# Side-chain recognition between a minibinder and a bacterial globin

The target was a globin domain-containing protein from Pseudomonadota.

Target sequence: MANLRQIELVQESFALVLPVTQQAAEEFYRRLFVIAPRTQGLFRHDMVEQGRKLFLTLATVVDALDRLDDILPVASALAIRHVPYGVSPNDYAAVGAALIETLAAMLGDRFDVETEAAWVSAYDLLAGAMITAAYVAKPEHVEA

Starting minibinder sequence: GYSVAELIEIAKRLHEEKRDVWKEMARRYEAAMRELMERHAGEEIPEELFERFDRSFYRAAARILREKHGFSDEEAEVFLLIFLSIMTL

Predicted complex (target, then binder):
């Protein structure tokens, strides 16, 4: 759980991106595909629509940072849905890096060290929960 | 339809006013998706099957929202537009 200051920093900085979400989404996917070229094959749909979904999802999570347990079922369902698409745990690191770089590029000096640390903390907590939901609880007890 | 900014504002209200409904739909979606994956374990799941799954979920969820939770048709449509946009990210 991020502290109140970190929650405020994430919410305030995210509000600055809201007027330009299409541009931010384009930057995000461009950076993601540079950081992890293999992820490009995971996206076979209209990238404009994909960007709209991305920012709706981010906004939902950012809004719920002070009550993250309430959003965890949504995050778990999302993570589980993406396993058969070929998403792996390592892809979450690439997504996080692309997100941080995009925010830094979009916000410039407004994205200071404290704000970056707040985003990293929030993302790591969420990504850890998502990875756990999608990949960790897999008992191998029965042999045919 | 709706711009991203409009959807974001509506989603904020839904999470504040209807959080138990939102959590219920997420749990239902998760359970249904796990069942689909179990039924197709070891198989590639074609995109058409995901699309059919989402349509089936939409119909069932809309019924629950209207009948159990008192949503109008328009409220259920908007809720599910947002919900399924997130799930199909």
């Amino acid at each position: 759980m991020a502290n109140l200051r970190q929650i405020e920093l994430v919410q305030e900085s995210f509000a600055l991106v809201l007027p330009v979400t299409q541009q931010a989404a384009e930057e995000f996917y461009r950076r993601l595909f540079v950081i992890a070229p293999r992820t490009q094959g995971l996206f076979r749909h209209d990238m404009v629509e994909q960007g709209r979904k991305l920012f709706l999802t981010l906004a939902t999570v950012v809004d719920a940072l002070d009550r993250l347990d309430d959003i965890l079922p949504v995050a778990s369902a999302l993570a589980i849905r993406h396993v058969p698409y070929g998403v792996s745990p390592n892809d979450y690191a690439a997504v996080g890096a692309a997100l941080i770089e995009t925010l830094a590029a979009m916000l410039g000096d407004r994205f200071d060290v404290e704000t970056e640390a707040a985003w990293v903390s929030a993302y790591d907590l969420l990504a850890g929960a998502m990875i756990t939901a999608a990949y960790v609880a897999k008992p191998e007890h029965v042999e045919a | 339809g709706y711009s991203v900014a409009e959807l974001i504002e509506i989603a904020k209200r839904l999470h504040e006013e209807k959080r138990d409904v939102w959590k219920e739909m997420a749990r239902r979606y998760e359970a249904a998706m796990r069942e689909l994956m179990e039924r197709h374990a070891g198989e590639e799941i074609p995109e058409e099957l995901f699309e059919r799954f989402d349509r089936s979920f939409y119909r069932a969820a809309a019924r629950i929202l209207r009948e159990k939770h008192g949503f109008s048709d328009e409220e259920a449509e908007v809720f599910l537009l947002i919900f399924l946009s997130i799930m199909t990210l």

Nothing here rests on measurement, as every structure and every effect on binding was predicted.

## 1. p.Met87Leu

The starting design served as the first reference. Its Met87, in helix 4, lay against target Val74 and Ala77. The swap to leucine was predicted to be neutral, and methionine stayed. Leucine still reached Ala77 but not Val74, which suggested that a somewhat shorter hydrophobic side chain could serve this patch equally well.

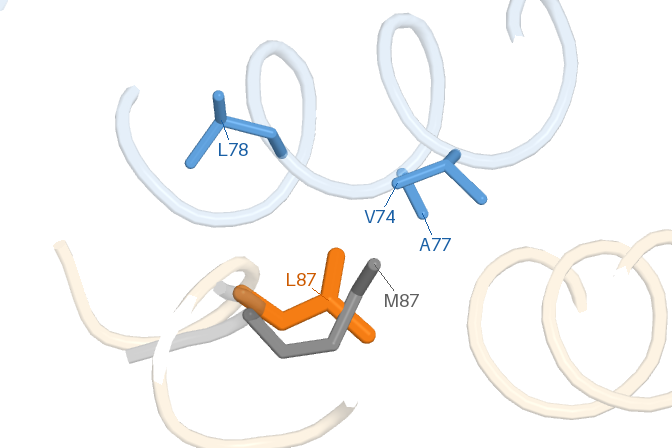
The p.Met87Leu swap beside target Val74, Ala77 and Leu78, with the old side chain gray, the new one orange and target residues blue. The close-ups each come from a single predicted structure, whose polar contacts are dashed; the text goes by what most predictions agree on, which may be fewer bonds.

## 2. p.Tyr2Asp

Aspartate replaced Tyr2, in the binder's N-terminal loop, whose backbone formed a hydrogen bond to target Arg52. Predicted affinity was essentially unchanged, and the reference stood. Asp2 lost that bond and only grazed target Thr21, while binder His15 traded target Thr60 for Arg67 and Asp70. The bond was apparently dispensable, or the new contacts made up for it.

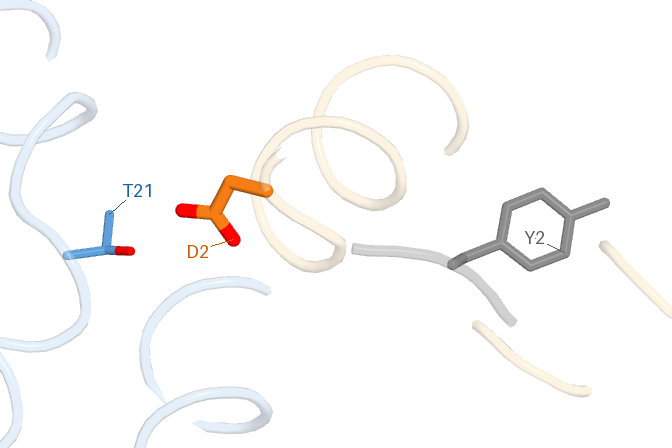
The p.Tyr2Asp swap near target Thr21, with the old binder superimposed on the new pose.

## 3. p.Arg27Ala

Binder Arg27, in helix 2, rested on target Pro73 and was cut back to alanine. The variant matched the reference in silico and was not carried forward. Ala27 had no lasting contact with the target, although binder Ile45 now met target Pro84. The long arginine side chain probably contributed little.

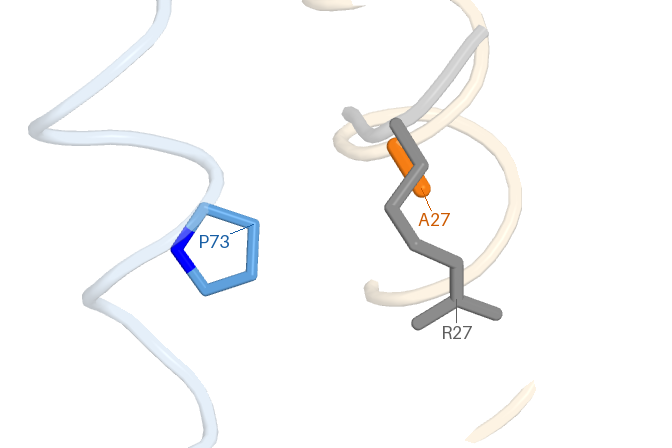
The p.Arg27Ala swap opposite target Pro73.

## 4. p.Arg19Lys

In binder helix 2, Arg19 formed a salt bridge with target Asp70. With lysine in its place, predicted binding was stronger, and this variant became the reference.

Lys19 kept the positive charge but only brushed Asp70, so its own contact did not explain the gain. Further along the helix, binder Lys23 reached target Pro73, Tyr29 settled against target Arg81, and Glu30 formed a hydrogen bond to target Ser76, although Met37 left target Ile80. Removing the broad guanidinium group may have let helix 2 seat better.

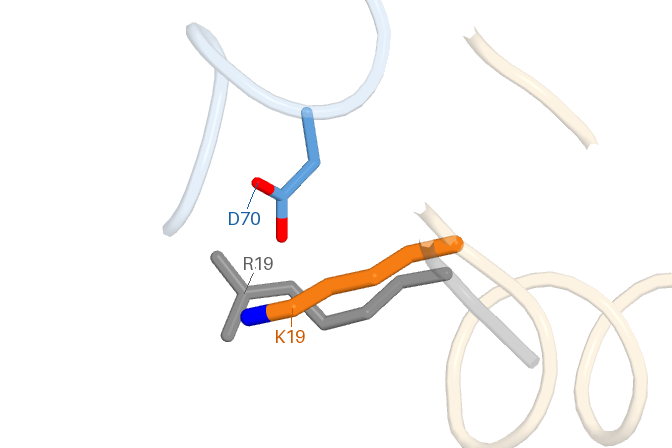
The p.Arg19Lys swap next to target Asp70.

## 5. p.Tyr29His

Tyr29, in binder helix 2, leaned on target Arg81 and also made a hydrogen bond to it. Histidine there was expected to leave affinity about the same, so tyrosine was retained. The smaller ring stayed against Arg81 without the hydrogen bond, implying that this bond mattered little.

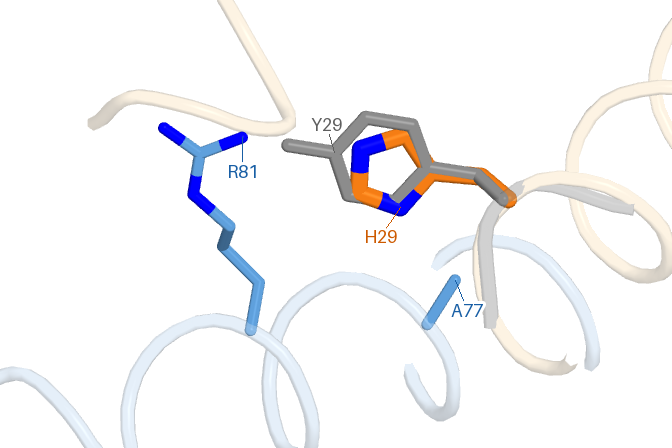
The p.Tyr29His swap with target Ala77 and Arg81.

## 6. p.Arg34Tyr

Binder Arg34, in helix 2, touched target Ile80 and donated a hydrogen bond to the backbone of target Ala133. A swap to tyrosine was predicted to be neutral and was set aside. Tyr34 kept Ile80, gave up the bond and met target Lys138. Either side chain seemed able to cover the hydrophobic Ile80.

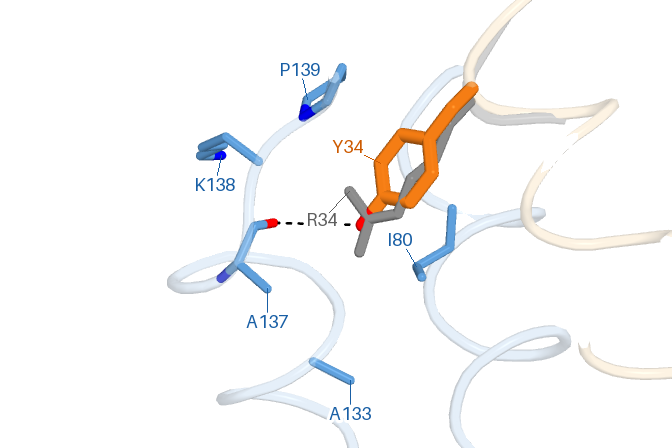
The p.Arg34Tyr swap among target Ile80, Ala133 and Lys138.

## 7. p.Glu47His

Histidine was substituted for Glu47, a binder helix 3 residue that hydrogen-bonded to His45 in a target loop. Predicted affinity held level, and the reference was kept. His47 lay against target Arg44 instead, so one modest loop contact may simply have replaced another. Elsewhere, binder Glu16 no longer sat close to target Asp63.

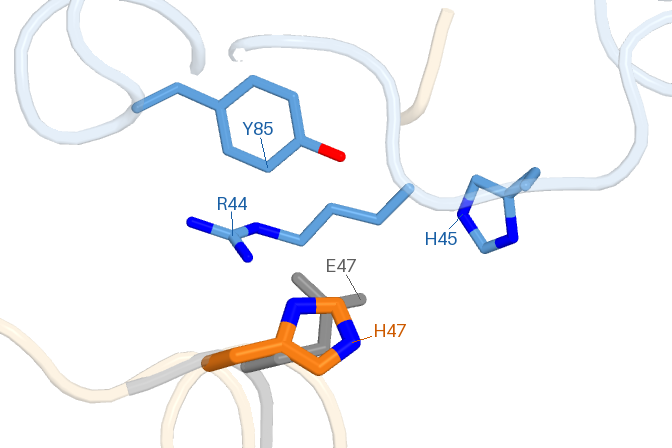
The p.Glu47His swap near target Arg44, His45 and Tyr85.

## 8. p.Leu89Glu

The binder's C-terminal Leu89 nestled among target Lys53, Leu54, Thr57 and Leu78, with its backbone hydrogen-bonded to target His82. When it became glutamate, predicted affinity fell sharply, and the swap was dropped.

Glu89 kept Lys53 and His82 and made a hydrogen bond to Thr57, but lost both target leucines. Binder Lys23 and Tyr29 also lost packing in helix 2. A likely cause was the cost of drawing a charged side chain out of water into a partly hydrophobic recess.

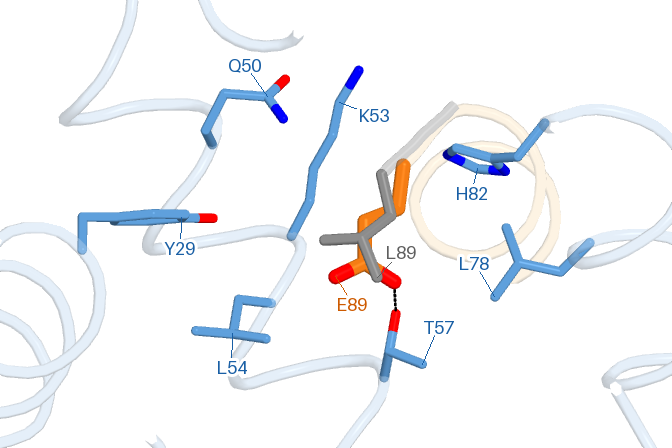
The p.Leu89Glu swap surrounded by target Lys53, Leu54, Thr57, Leu78 and His82.

## 9. p.Ile8Tyr

Ile8, in binder helix 1, sat against target Leu56 and Ala59. Tyrosine at this position was predicted to be strongly deleterious, so isoleucine remained. The ring kept Ala59 and extended to target Leu18 and Asp63, but neither it nor binder Ile86 now touched Leu56. Tyrosine was probably too large for the space, gaining outlying contacts at the expense of a close hydrophobic fit.

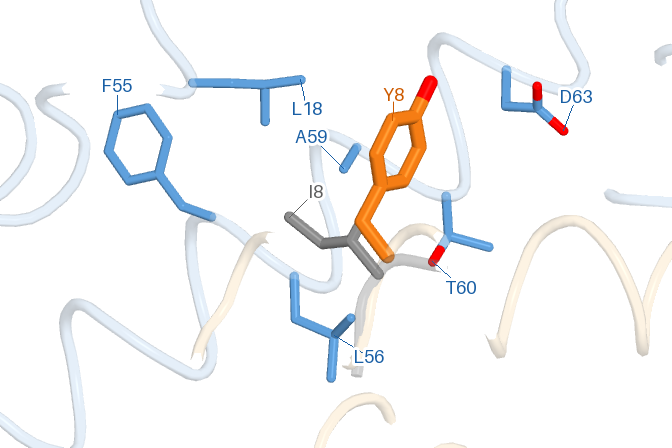
The p.Ile8Tyr swap facing target Leu18, Leu56, Ala59 and Asp63.

## 10. p.Asp54Gln

Binder Asp54, in helix 3, formed a salt bridge with target Arg81 and was exchanged for uncharged glutamine. The variant underperformed the reference in silico by a wide margin and was discarded.

Gln54 found no stable partner on the target. Binder Tyr29 also lost its hold on Arg81, which now bonded to the backbone of binder Met87. The carboxylate seemed to have both balanced the arginine's charge and held it where neighbouring binder residues could engage it.

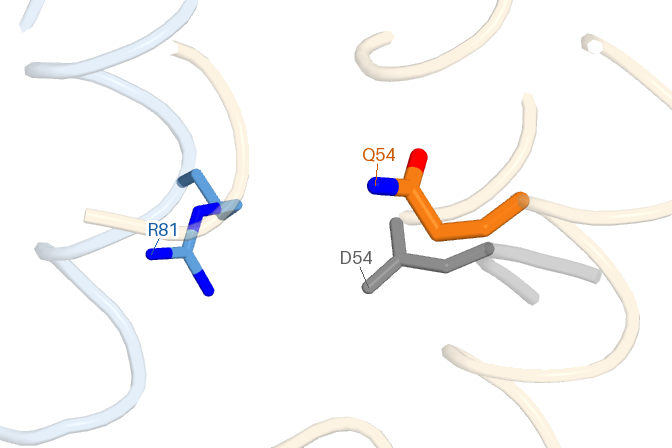
The p.Asp54Gln swap opposite target Arg81.

## 11. p.Leu89Ser

Serine took the place of the binder's terminal Leu89, which contacted target Lys53, Leu54, Thr57 and Leu78 and bonded through its backbone to His82. Predicted binding was about as strong as before, and leucine stayed in the reference.

Like glutamate, serine lost the target leucines, kept Lys53 and His82, and bonded to Thr57. The backbone of binder Thr88 switched from target Lys53 to Gln50. Because serine and glutamate made such similar contacts, the glutamate penalty probably came from its charge or size, with the lost hydrophobic contact playing little part.

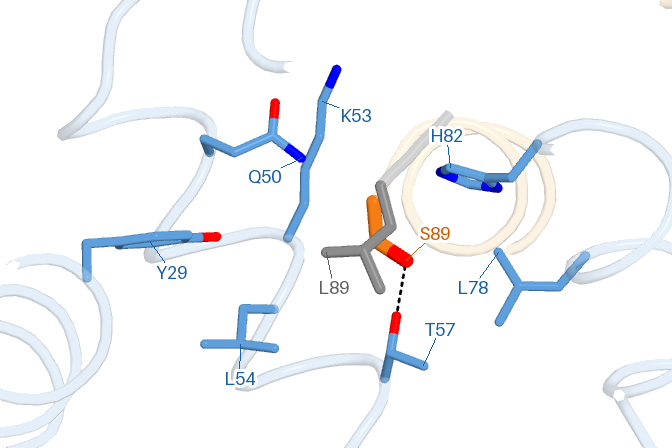
The p.Leu89Ser swap amid target Gln50, Lys53, Leu54, Thr57, Leu78 and His82.

## 12. p.Ile82Leu

Ile82, in binder helix 4, touched target Leu56. Its isomer leucine was expected to reduce affinity and was not adopted. Leu82 itself still met Leu56, but binder Ile8 and Ile86 both lost contact with it. Moving the branch point of one side chain apparently disturbed the whole cluster, echoing the losses around Leu56 in p.Ile8Tyr.

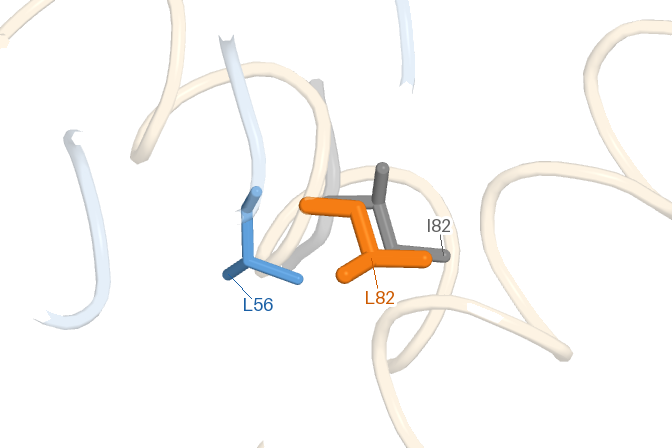
The p.Ile82Leu swap against target Leu56.

## 13. p.Glu44Asp

Glu44, in the loop between binder helices 2 and 3, had no persistent target contact. Shortening it to aspartate was predicted to be neutral, leaving the reference as it was. Asp44 likewise stayed clear of the target, as might be expected of a conservative swap outside the interface. A new salt bridge between binder Glu47 and target Arg44 brought no evident benefit.

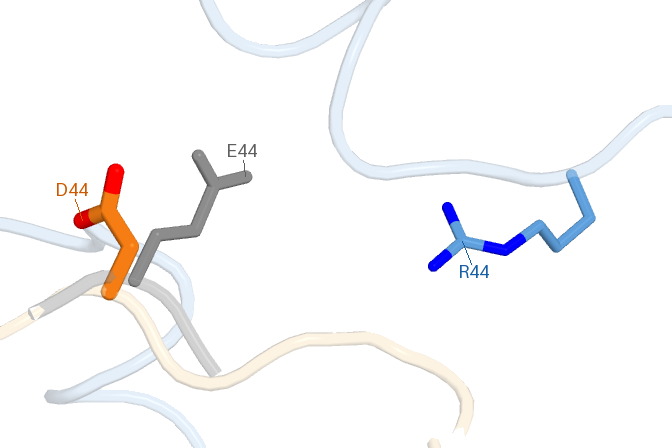
The p.Glu44Asp swap shown with target Arg44.

## 14. p.Glu16Arg

Glu16, in binder helix 1, placed its negative charge close to that of target Asp63. Arginine reversed the charge. Predicted affinity rose, and the variant became the reference, carrying Arg16 together with Lys19.

Arg16 formed a salt bridge with Asp63 and lay alongside target Arg67, despite their like charges. Turning a repulsion into an attraction plausibly outweighed that drawback. Since p.Glu47His had separated Glu16 from Asp63 without a gain, the new bridge may have mattered more than the relief alone.

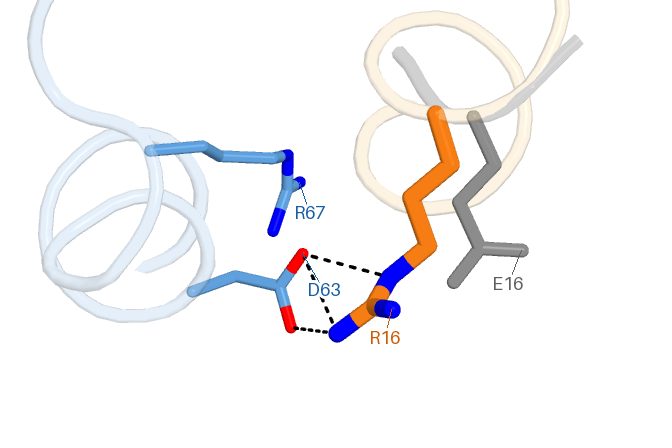
The p.Glu16Arg swap beside target Asp63 and Arg67.

## 15. p.Met87Trp

In this reference, binder Met87 of helix 4 contacted target Val74, Ala77 and Leu78. With tryptophan there, predicted binding was much weaker, and methionine was kept.

Trp87 touched the same residues and added a backbone hydrogen bond to target Arg81. Further away, however, binder Arg16 left target Arg67, Lys23 left target Pro73, and Lys19 lost the salt bridge to target Asp70 that it made in this reference. Given that leucine had been tolerated, the bulky, rigid indole probably wedged the binder out of its favored position.

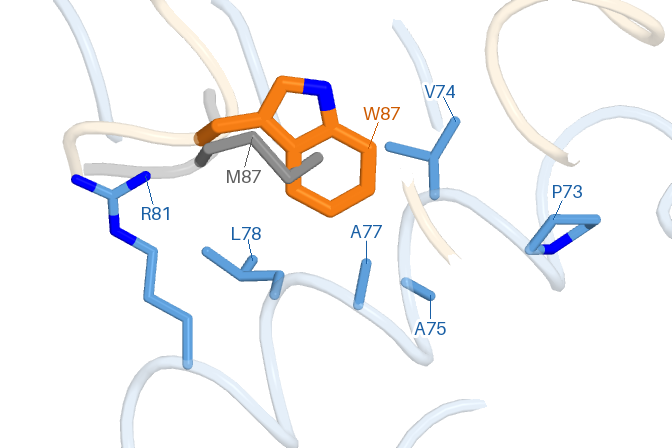
The p.Met87Trp swap among target Pro73, Val74, Ala77, Leu78 and Arg81.

## 16. p.Lys19Pro

Binder Lys19, early in helix 2, lay against target Asp70 and paired with its charge. A swap to proline made no appreciable difference to predicted affinity, and lysine remained. Pro19 still touched Asp70 without a salt bridge, and binder Arg16 lost its packing against target Arg67. Proline is often accommodated near the start of a helix. The result supported the inference that the earlier gain here came from removing arginine, with no special need for lysine.

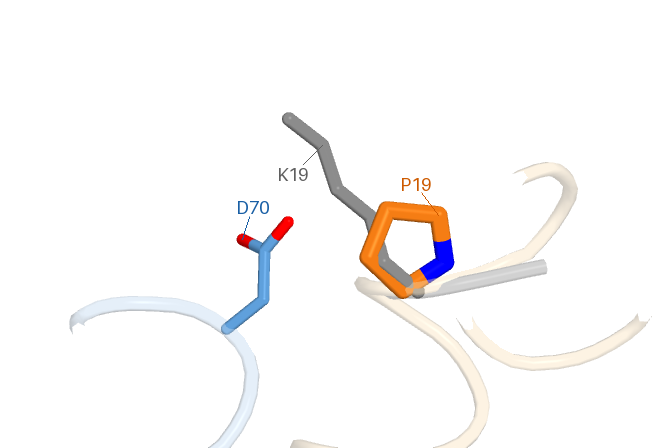
The p.Lys19Pro swap next to target Asp70.

## 17. p.Arg27Trp

Arg27 of binder helix 2, which by now only skimmed target Pro73, was changed to tryptophan. In silico the variant performed on a par with the reference, and it was not retained. The indole made fuller contact with Pro73. With alanine, arginine and tryptophan all tolerated, this position probably lay at the open rim of the interface.

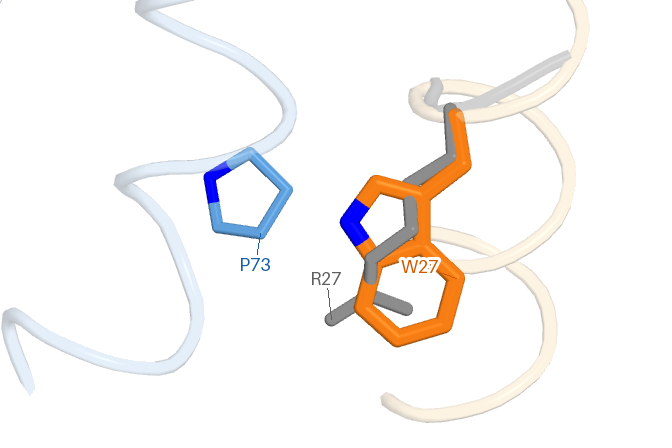
The p.Arg27Trp swap near target Pro73.

## 18. p.Phe50Leu

Phe50, in binder helix 3, rested against target Arg81 and the loop residues Pro84 and Tyr85. Leucine in its place was expected to enhance affinity, and it joined Arg16 and Lys19 in a new reference.

Leu50 kept Arg81 and Pro84 but released Tyr85, which now formed a hydrogen bond with the backbone of binder Thr88. Binder Met37 lost contact with Pro84. The smaller side chain may have given Tyr85 room to engage the binder's C-terminal end.

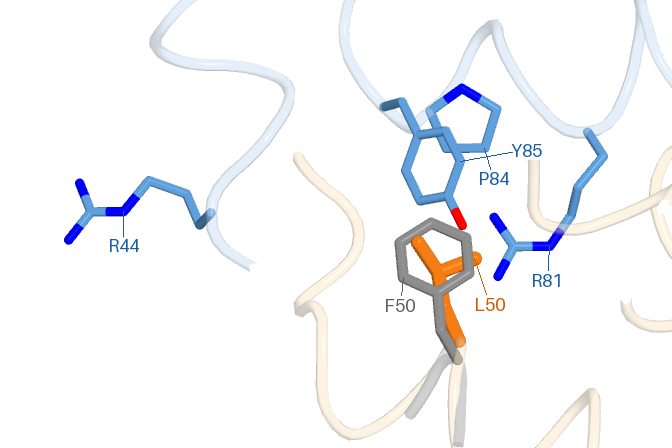
The p.Phe50Leu swap with target Arg81, Pro84 and Tyr85.

## 19. p.Val4Leu

Val4, in binder helix 1, touched target Arg52 and was lengthened to leucine. The swap was predicted to be neutral, so valine stayed. Leu4 additionally reached target Thr21 and Leu56. Elsewhere, binder Glu47 gained a salt bridge to target Arg44, while binder Lys23 lost its bridge to target Asp70. These changes may have cancelled out.

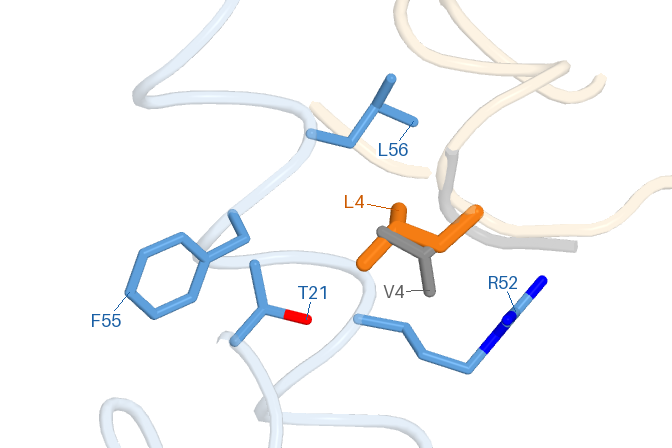
The p.Val4Leu swap facing target Thr21, Arg52 and Leu56.

## The final design

The best design overall was variant 18, which combined p.Glu16Arg, p.Arg19Lys and p.Phe50Leu. Its predicted binding was far stronger than that of the starting design, and its interface was modelled with confidence.

Final minibinder sequence: GYSVAELIEIAKRLHREKKDVWKEMARRYEAAMRELMERHAGEEIPEELLERFDRSFYRAAARILREKHGFSDEEAEVFLLIFLSIMTL

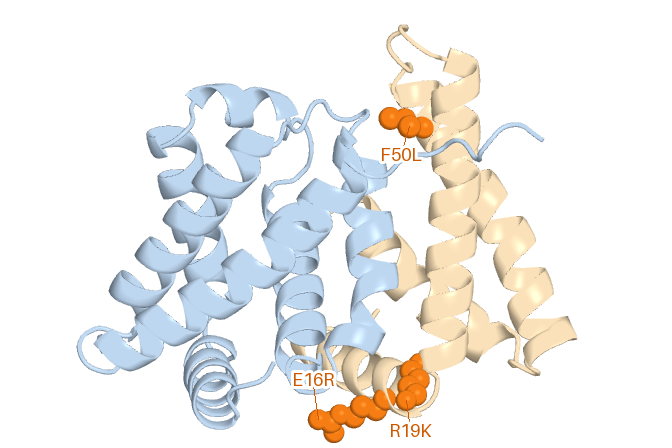
The whole final complex, with the target pale blue, the binder pale orange and the side chains that differ from the start as orange spheres.

## What the predictions favored against this target

Binder positions 8, 54, 82 and 87 appeared to carry the interface. Target Arg81 called for an acidic partner, supplied by binder Asp54. Around target Leu56 and Ala59, the predictions favored isoleucine at binder positions 8 and 82. The patch formed by target Val74, Ala77 and Leu78 suited a medium-sized hydrophobic residue, methionine or leucine, at binder position 87.

Around these anchors, the predictions favored a positive charge at binder position 16, opposite target Asp63, and leucine over phenylalanine at position 50, beside target Pro84 and Tyr85. At binder position 19, lysine outperformed arginine in silico, and proline did as well as lysine. Terminal position 89 accepted either leucine or serine, with its backbone bonded to target His82. Binder positions 2, 4, 27, 29, 34, 44 and 47 were indifferent to the swaps tried.

The changes to avoid in the binder were large aromatic rings at positions 8 and 87, altered branching at 82, loss of the negative charge at 54, and an acidic side chain at 16 or 89. Extra contacts did not by themselves raise predicted affinity, which seemed to depend more on matched charges and on side chains that fitted without displacing their neighbours.